The target was the plasmid recombination protein from Hymenobacter.

Target sequence: MAYAIIKWGRIQTVVQAASATAHNYRQYEVSNADQEAPHPNIEFVNVAERDYWEVASERITEAGITPRRKDAVRCVEAFITASPEFFKCDPNGWTADYSQSNWLKDTRIFLTEKFGEKNLIAFQLHQDEKTPHIHAVIVPITPNGQLSARGLFNPATMRGYQREYAEKMKDHL

Starting binder: MKLIVEADDEEVEREIKRVTSKYESELSSLFEAVESEDGFVRITVVYENGDVFIFLFGGSGEKADELFDRLAELLEEALRR

Structure prediction before any mutation:
């Protein structure tokens, strides 16, 4: 049976942001990545592949926010994929190119509708591992202009996001 | 343990809850391992129109990957015919 996944992780420190940036843009060798994969990783937003802390900080400053706490969450990473049987594969085990898929396009629309286009600071398709997946980075600015991961990612809001994502994705599974 | 299961089919919801309850001790240990690394983890499983969605909030390390992989195996068992 096919299933879809979103994992959400907080980025609270310069080191966490640098590590995620380096990993996602293959700035060092990544053990699960295959350099012979037929389809490229593609960044659609952070095309200069800048450090997430720097880009998030610029967005926060642009929004007129001065974080009150040193440990305020600067961004949240969404890891989005599905079970292997969701993706079409050739006989060699490589997936089709998902860069023009409705799965990718609808996932981006879902994220921009929920979190704001300016707050989606990275949206990257990875195709160099066994299963295609999306890394999206979101600056957690609430509709009332506050930097608050807790305001956006709490039990009540998460249930709403889950229902909306499931509804938007029902035609893909 | 913060595991929520929502299904649009009562038989499916019952079976998922039966399997996750059968392995509750193992799952609780995995949740505790993630919480000791990240301090917080919540998972919601949504079954709708034959589709499964897994939402994980909190964990981002190897322990979270282990918890996710094990949960996916249990869901496959619960939904196998």
């Amino acid at each position: 049976m096919a299933y879809a996944i979103i994992k959400w992780g907080r980025i609270q420190t310069v080191v966490q942001a640098a590590s995620a940036t380096a990993h996602n843009y293959r700035q060092y060798e990544v053990s699960n990545a295959d350099q012979e994969a037929p389809h490229p990783n593609i960044e659609f937003v952070n095309v200069a592949e800048r450090d997430y802390w720097e880009v998030a900080s610029e967005r926060i400053t642009e929004a007129g926010i001065t974080p009150r706490r040193k440990d305020a969450v600067r961004c949240v990473e969404a890891f989005i994929t599905a079970s292997p049987e969701f993706f079409k594969c050739d006989p060699n085990g490589w997936t089709a190119d998902y860069s023009q898929s409705n799965w990718l396009k609808d996932t981006r629309i879902f994220l921009t509708e929920k979190f704001g286009e300016k707050n989606l600071i990275a949206f990257q398709l990875h195709q160099d591992e066994k299963t295609p997946h999306i890394h999206a980075v979101i600056v957690p600015i609430t509709p009332n202009g506050q930097l608050s991961a807790r305001g956006l990612f709490n039990p009540a809001t998460m249930r709403g996001y889950q229902r909306e994502y499931a509804e938007k994705m029902k035609d893909h599974l | 343990m913060k595991l929520i299961v929502e299904a649009d089919d009562e038989e499916v919801e019952r079976e998922i809850k039966r399997v996750t309850s059968k392995y509750e001790s193992e799952l609780s240990s995995l949740f505790e391992a993630v919480e000791s690394e990240d301090g917080f983890v919540r998972i919601t499983v949504v079954y709708e129109n034959g589709d499964v969605f897994i939402f994980l909030f909190g964990g981002s390390g190897e322990k979270a990957d282990e918890l996710f992989d094990r949960l996916a195996e249990l869901l496959e068992e619960a939904l196998r015919r």

All structures and effects here came from computation, and none from experiment.

The first trial swapped D51->K/S60->M, in the binder's third strand and the loop after it. The starting design could not be placed reliably on the target, so neither old residue had known contacts. Predicted affinity rose sharply, making this variant the incumbent. K51 hydrogen-bonded to the backbone of target K170, while M60 lay against target K7, W8, G9, E77 and F79. Either new anchor may have settled the pose.

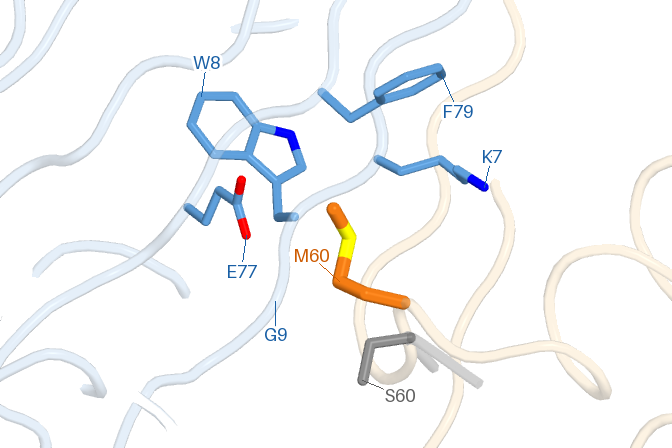
S60->M near target K7, W8 and G9, with the old side chain in gray, the new in orange and the target in blue. In every panel, a dashed line is a polar contact in that particular model; the text follows the consensus of the predictions, so the two can differ.

Next came E6->V/F55->I. Binder E6, on the first strand, formed a salt bridge with target R159, and F55, on the third, rested against target I6, Q162 and Y165. The variant scored below the incumbent. V6 only grazed R159, and I55 shifted toward target M158 and R159, leaving I6 and Y165. Losing the charge pair, the ring or both probably explained the drop.

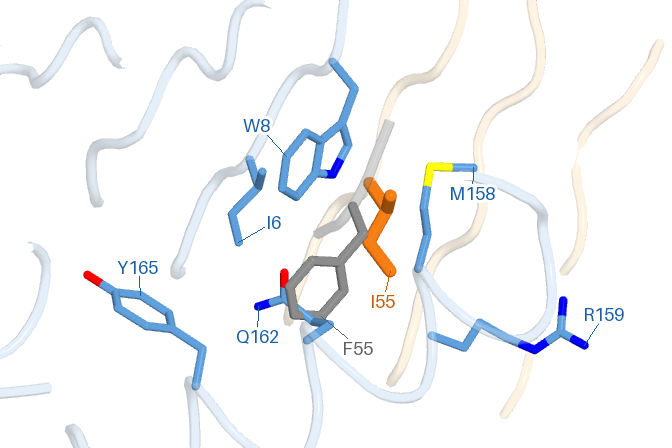
F55->I among target I6, M158, Q162 and Y165.

Trial 3 tried F40->I/F55->H/L56->I. Besides F55, this replaced a loop residue that brushed target R10 and a leucine whose backbone paired with target I6 and W8. Predicted affinity held about level, and the incumbent stayed. I40's backbone bonded to R10, I56 preserved the pairing, and H55 touched target I6 and Y161 while hydrogen-bonding to Q162. A flat ring may suit position 55 better than a branched chain.

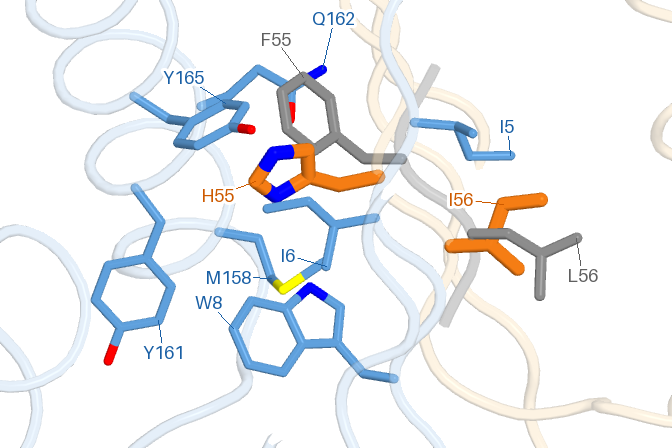
F55->H/L56->I beside target I6, W8, Y161 and Q162.

In R42->Q/T44->G/A72->V, the binder's second-strand R42 and T44 had leaned on target P155 and Q162 respectively, while A72, in its second helix, hardly reached target M1 and Y3. The swaps were expected to help, and all were kept. Q42 added target M158, G44 largely let go of Q162, and V72 settled against M1 and Y3. Binder E6 also gained a salt bridge to target R163. Smaller strand residues may have let the target's helix sit closer.

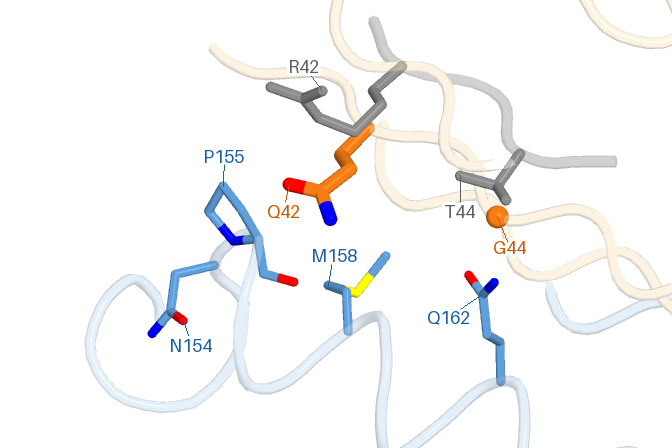
R42->Q/T44->G facing target P155, M158 and Q162.

Trial 5 made D38->L/L56->P. The binder's loop residue D38 bonded through its backbone to target R10, and L56 paired with target I6 and W8. By the model, binding became far less likely, and no dependable pose remained. Proline lacks the backbone NH used in strand pairing, making it the likelier culprit.

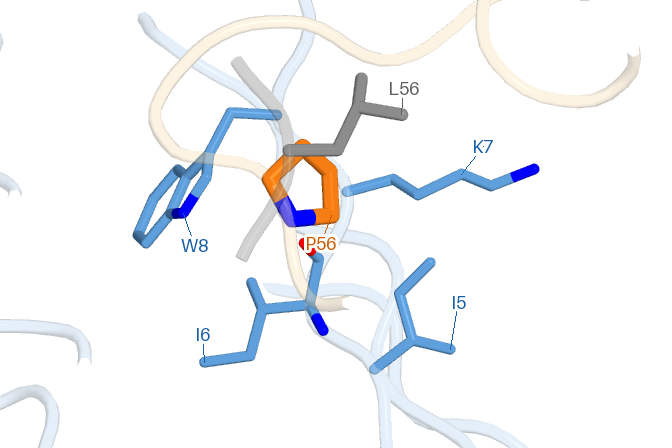
L56->P laid onto the earlier pose, alongside target I5 to W8.

The swaps E6->T/F40->Y/G58->R followed. Binder E6 bridged target R159 and R163, F40 skimmed target R10 and F153, and the loop residue G58 paired with target W8. Predicted affinity fell. T6 made no lasting contact, Y40 just reached target P155, and R58 kept the pairing but brought positive charge next to R10. Both the lost salt bridges and the repulsion plausibly counted against it.

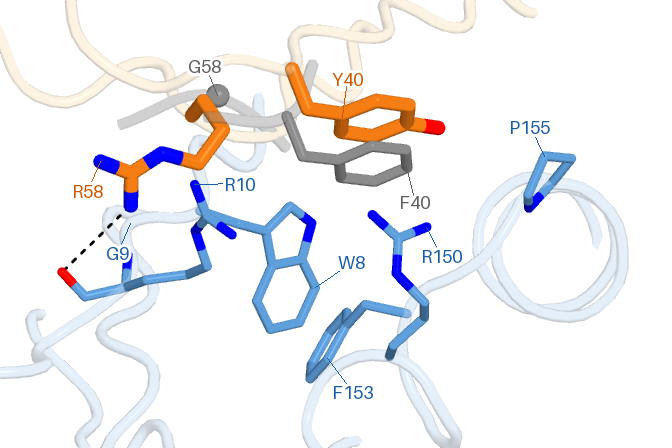
G58->R/F40->Y near target W8, R10, F153 and P155.

Trial 7 was Q42->R/I54->Q. Binder Q42 touched target P155 and M158, while I54 paired with target A4 and I6 and laid its side chain on I5. This scored far below the incumbent, and the binder could no longer be placed with confidence. An earlier incumbent had docked with R42, so suspicion fell on the polar glutamine at a hydrophobic strand position.

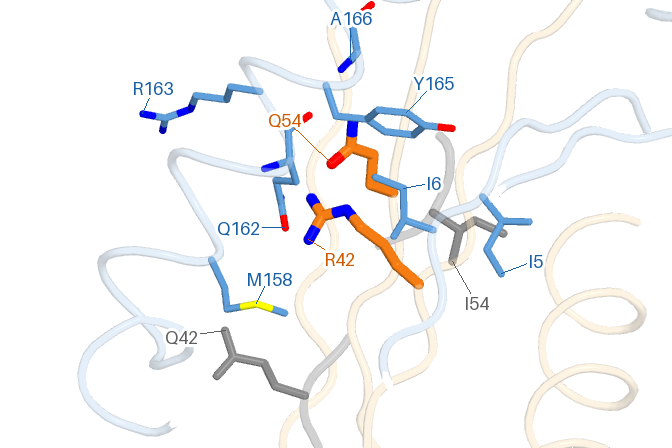
I54->Q/Q42->R laid onto the earlier pose, with target I5, I6, M158 and Q162.

With D38->N/E48->D/L79->Q, the residues replaced were D38, bonded to target R10, E48, near the like charge of target E167, and the helix residue L79, against target M1. The predicted effect was negligible, so none was kept. N38 retained the backbone bond, D48 grazed target K170, and Q79 still met M1. These positions seemed to allow some latitude.

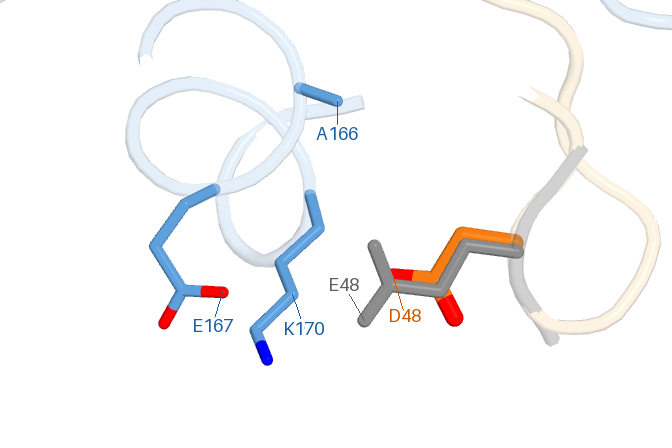
E48->D near target A166, E167 and K170.

Trial 9 introduced Q42->D/F53->Y. Binder Q42 sat against target P155 and M158, and third-strand F53 nestled among target A4, Y165, A166, M169 and K170. The pair was expected to hurt. D42 held only M158, and Y53 only A4 and A166. The added hydroxyl may have fitted poorly in this largely nonpolar pocket, though D42 could have contributed.

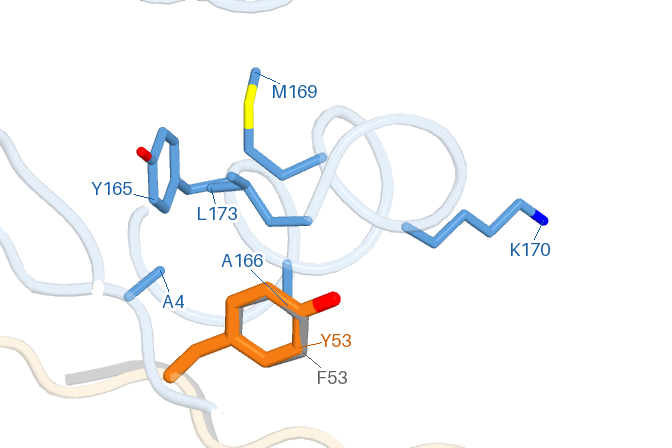
F53->Y among target A4, Y165, A166 and M169.

Then came K2->F/G58->S/G59->L. Binder K2 had no stable partner, whereas both glycines made backbone bonds to target W8. Predicted affinity dropped steeply. F2 found no partner either, S58 and L59 lost the W8 bonds, and L59 lay against target R10. Binder K51 also lost its hold on target K170. Replacing both glycines perhaps forced the loop out of a shape that supported the pairing.

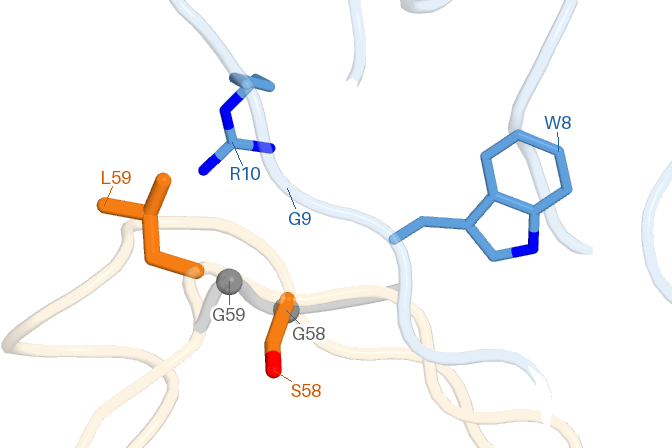
G59->L/G58->S beside target W8, G9 and R10.

Trial 11 combined F40->W/E48->D/L79->Q. Binder F40 lightly touched target R10 and F153, E48 neighboured target E167, and L79 met target M1. It scored below the incumbent. W40 pressed against F153, D48 remained near E167, and Q79 stayed on M1. The latter two swaps had appeared in the neutral eighth trial, which pointed to the tryptophan, although its contacts did not show why.

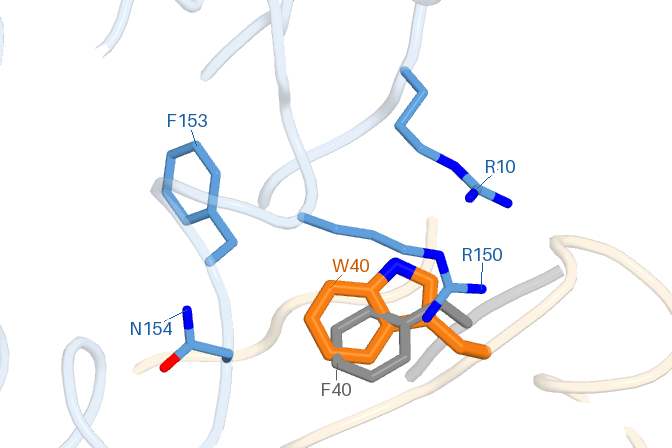
F40->W near target R10, F153 and N154.

In D38->W/E76->F, the old D38 bonded to target R10, and E76, on the binder's second helix, hydrogen-bonded to the backbone of target M1. The model rated binding less likely. W38 spread over target R10, A149 and F153, and F76 touched M1, but both hydrogen bonds vanished, as did binder G58's pairing with target W8. The extra bulk apparently did not repay those losses.

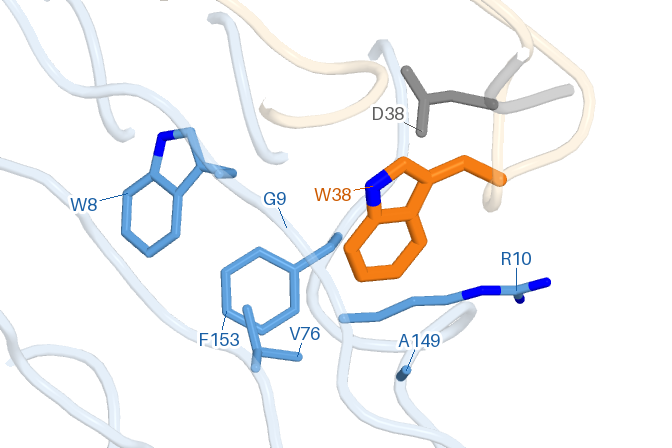
D38->W with the old binder laid onto the new pose, near target R10, A149 and F153.

Trial 13 made E48->N/D65->E. Binder E48 sat near the acidic target E167, and the helix residue D65 formed a salt bridge with target K7. This scored above the incumbent and replaced it. N48 had no persistent contact, E65 kept the bridge, and binder F68 now reached K7 too. Relieved repulsion, glutamate's longer reach or both could have been responsible.

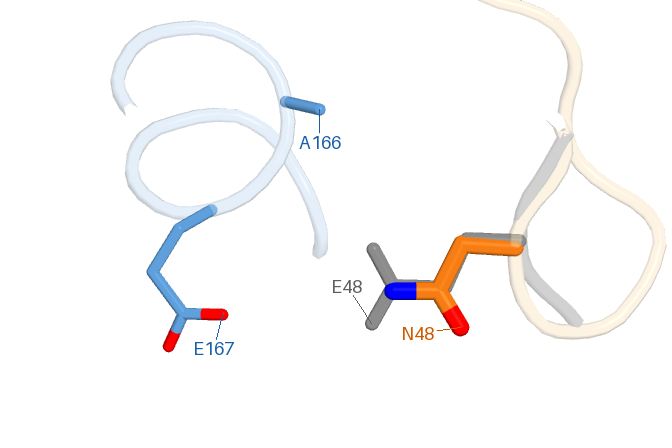
E48->N near target A166 and E167.

The next swaps were V45->L/F57->L/F68->M. Binder V45 grazed target Q162, third-strand F57 lay among target W8, R10, F153 and M158, and the helix residue F68 covered target Y3, I5 and K7. Predicted affinity declined. L45 changed little, L57 kept only F153, and M68 lost K7. The aromatic rings had probably filled these sites more completely.

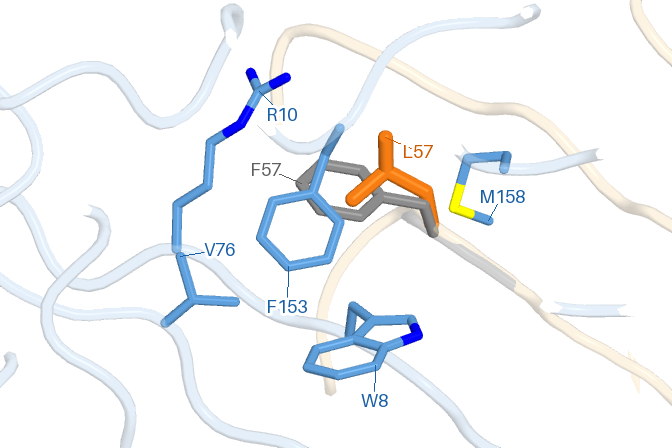
F57->L among target W8, R10, F153 and M158.

Trial 15 tried V52->E/L56->S/L79->V. Binder V52 touched target M1 and Y3 and paired with A4, L56 paired with target I6 and W8, and L79 met M1. These were expected to hurt badly. The pose shifted: E52 lost steady contact, S56 bonded to target Q162 instead, and V79 scarcely reached M1. A charge at the hydrophobic position 52 may have helped unseat the strand.

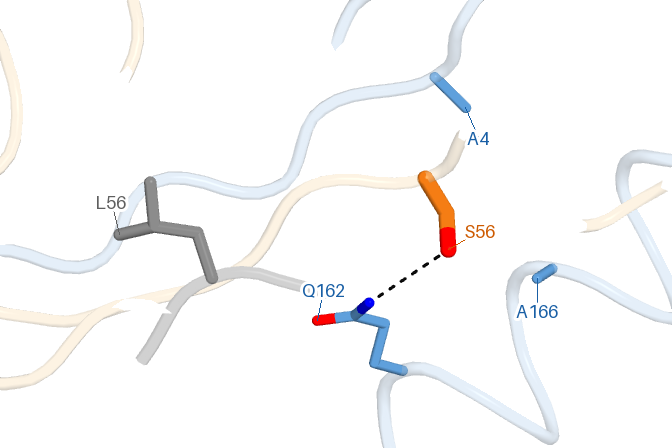
L56->S with the old binder laid onto the new pose, near target A4, Q162 and A166.

In L56->G/G59->E/F68->Y, binder L56 had paired with target I6 and W8, G59 had bonded to W8's backbone, and F68 had covered target Y3, I5 and K7. Predicted affinity rose, and the variant became the incumbent. G56 kept the pairing without a side chain, and Y68 retained I5 and K7. E59 traded its backbone bond for a salt bridge with target R10, a plausible source of the gain, though no swap was tested alone.

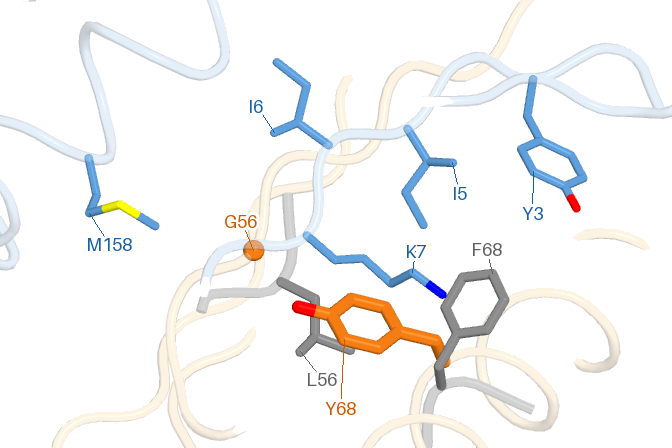
L56->G/F68->Y beside target Y3, I5, I6 and K7.

That design was the best overall and scored far above the start, carrying the swaps from trials 1, 4, 13 and 16.

Final binder: MKLIVEADDEEVEREIKRVTSKYESELSSLFEAVESEDGFVQIGVVYNNGKVFIFGFGEMGEKAEELYDRLVELLEEALRR

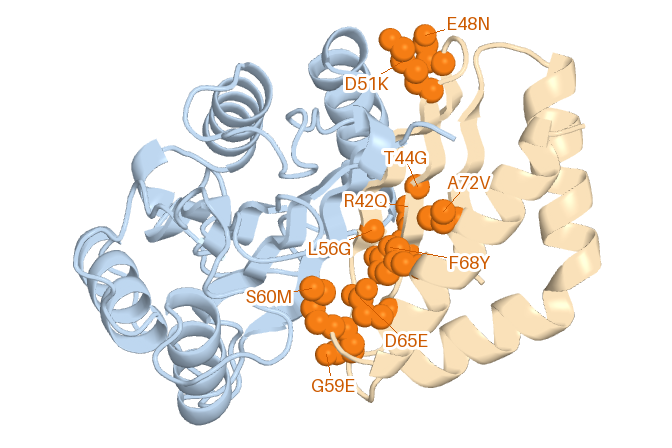
The final complex, with the target pale blue, the binder pale orange and side chains changed from the start as orange spheres.

The predictions favored a binder whose residues 52 to 58 paired, backbone to backbone, with target A2 to W8. Along that strand they preferred hydrophobic V52 and I54, with rings at 53, 55 and 57 reaching toward target F153, M158, Y165 and M169. Position 56 needed an intact backbone more than a side chain. Around this core, the favored design had K51 bonding to the backbone of target K170, M60 against target K7 to G9, and an aromatic residue at 68 over target I5. Acidic residues at binder 6, 59 and 65 met target R163, R10 and K7 respectively, while a neutral residue at 48 faced the acidic region around target E167.

Since swaps always came in groups, the warnings are inferences too. The predictions argued against proline in the pairing strand, polar residues at binder 52 or 54, tyrosine at 53, replacing G58, positive charge near target R10, and tryptophan at binder 38 or 40.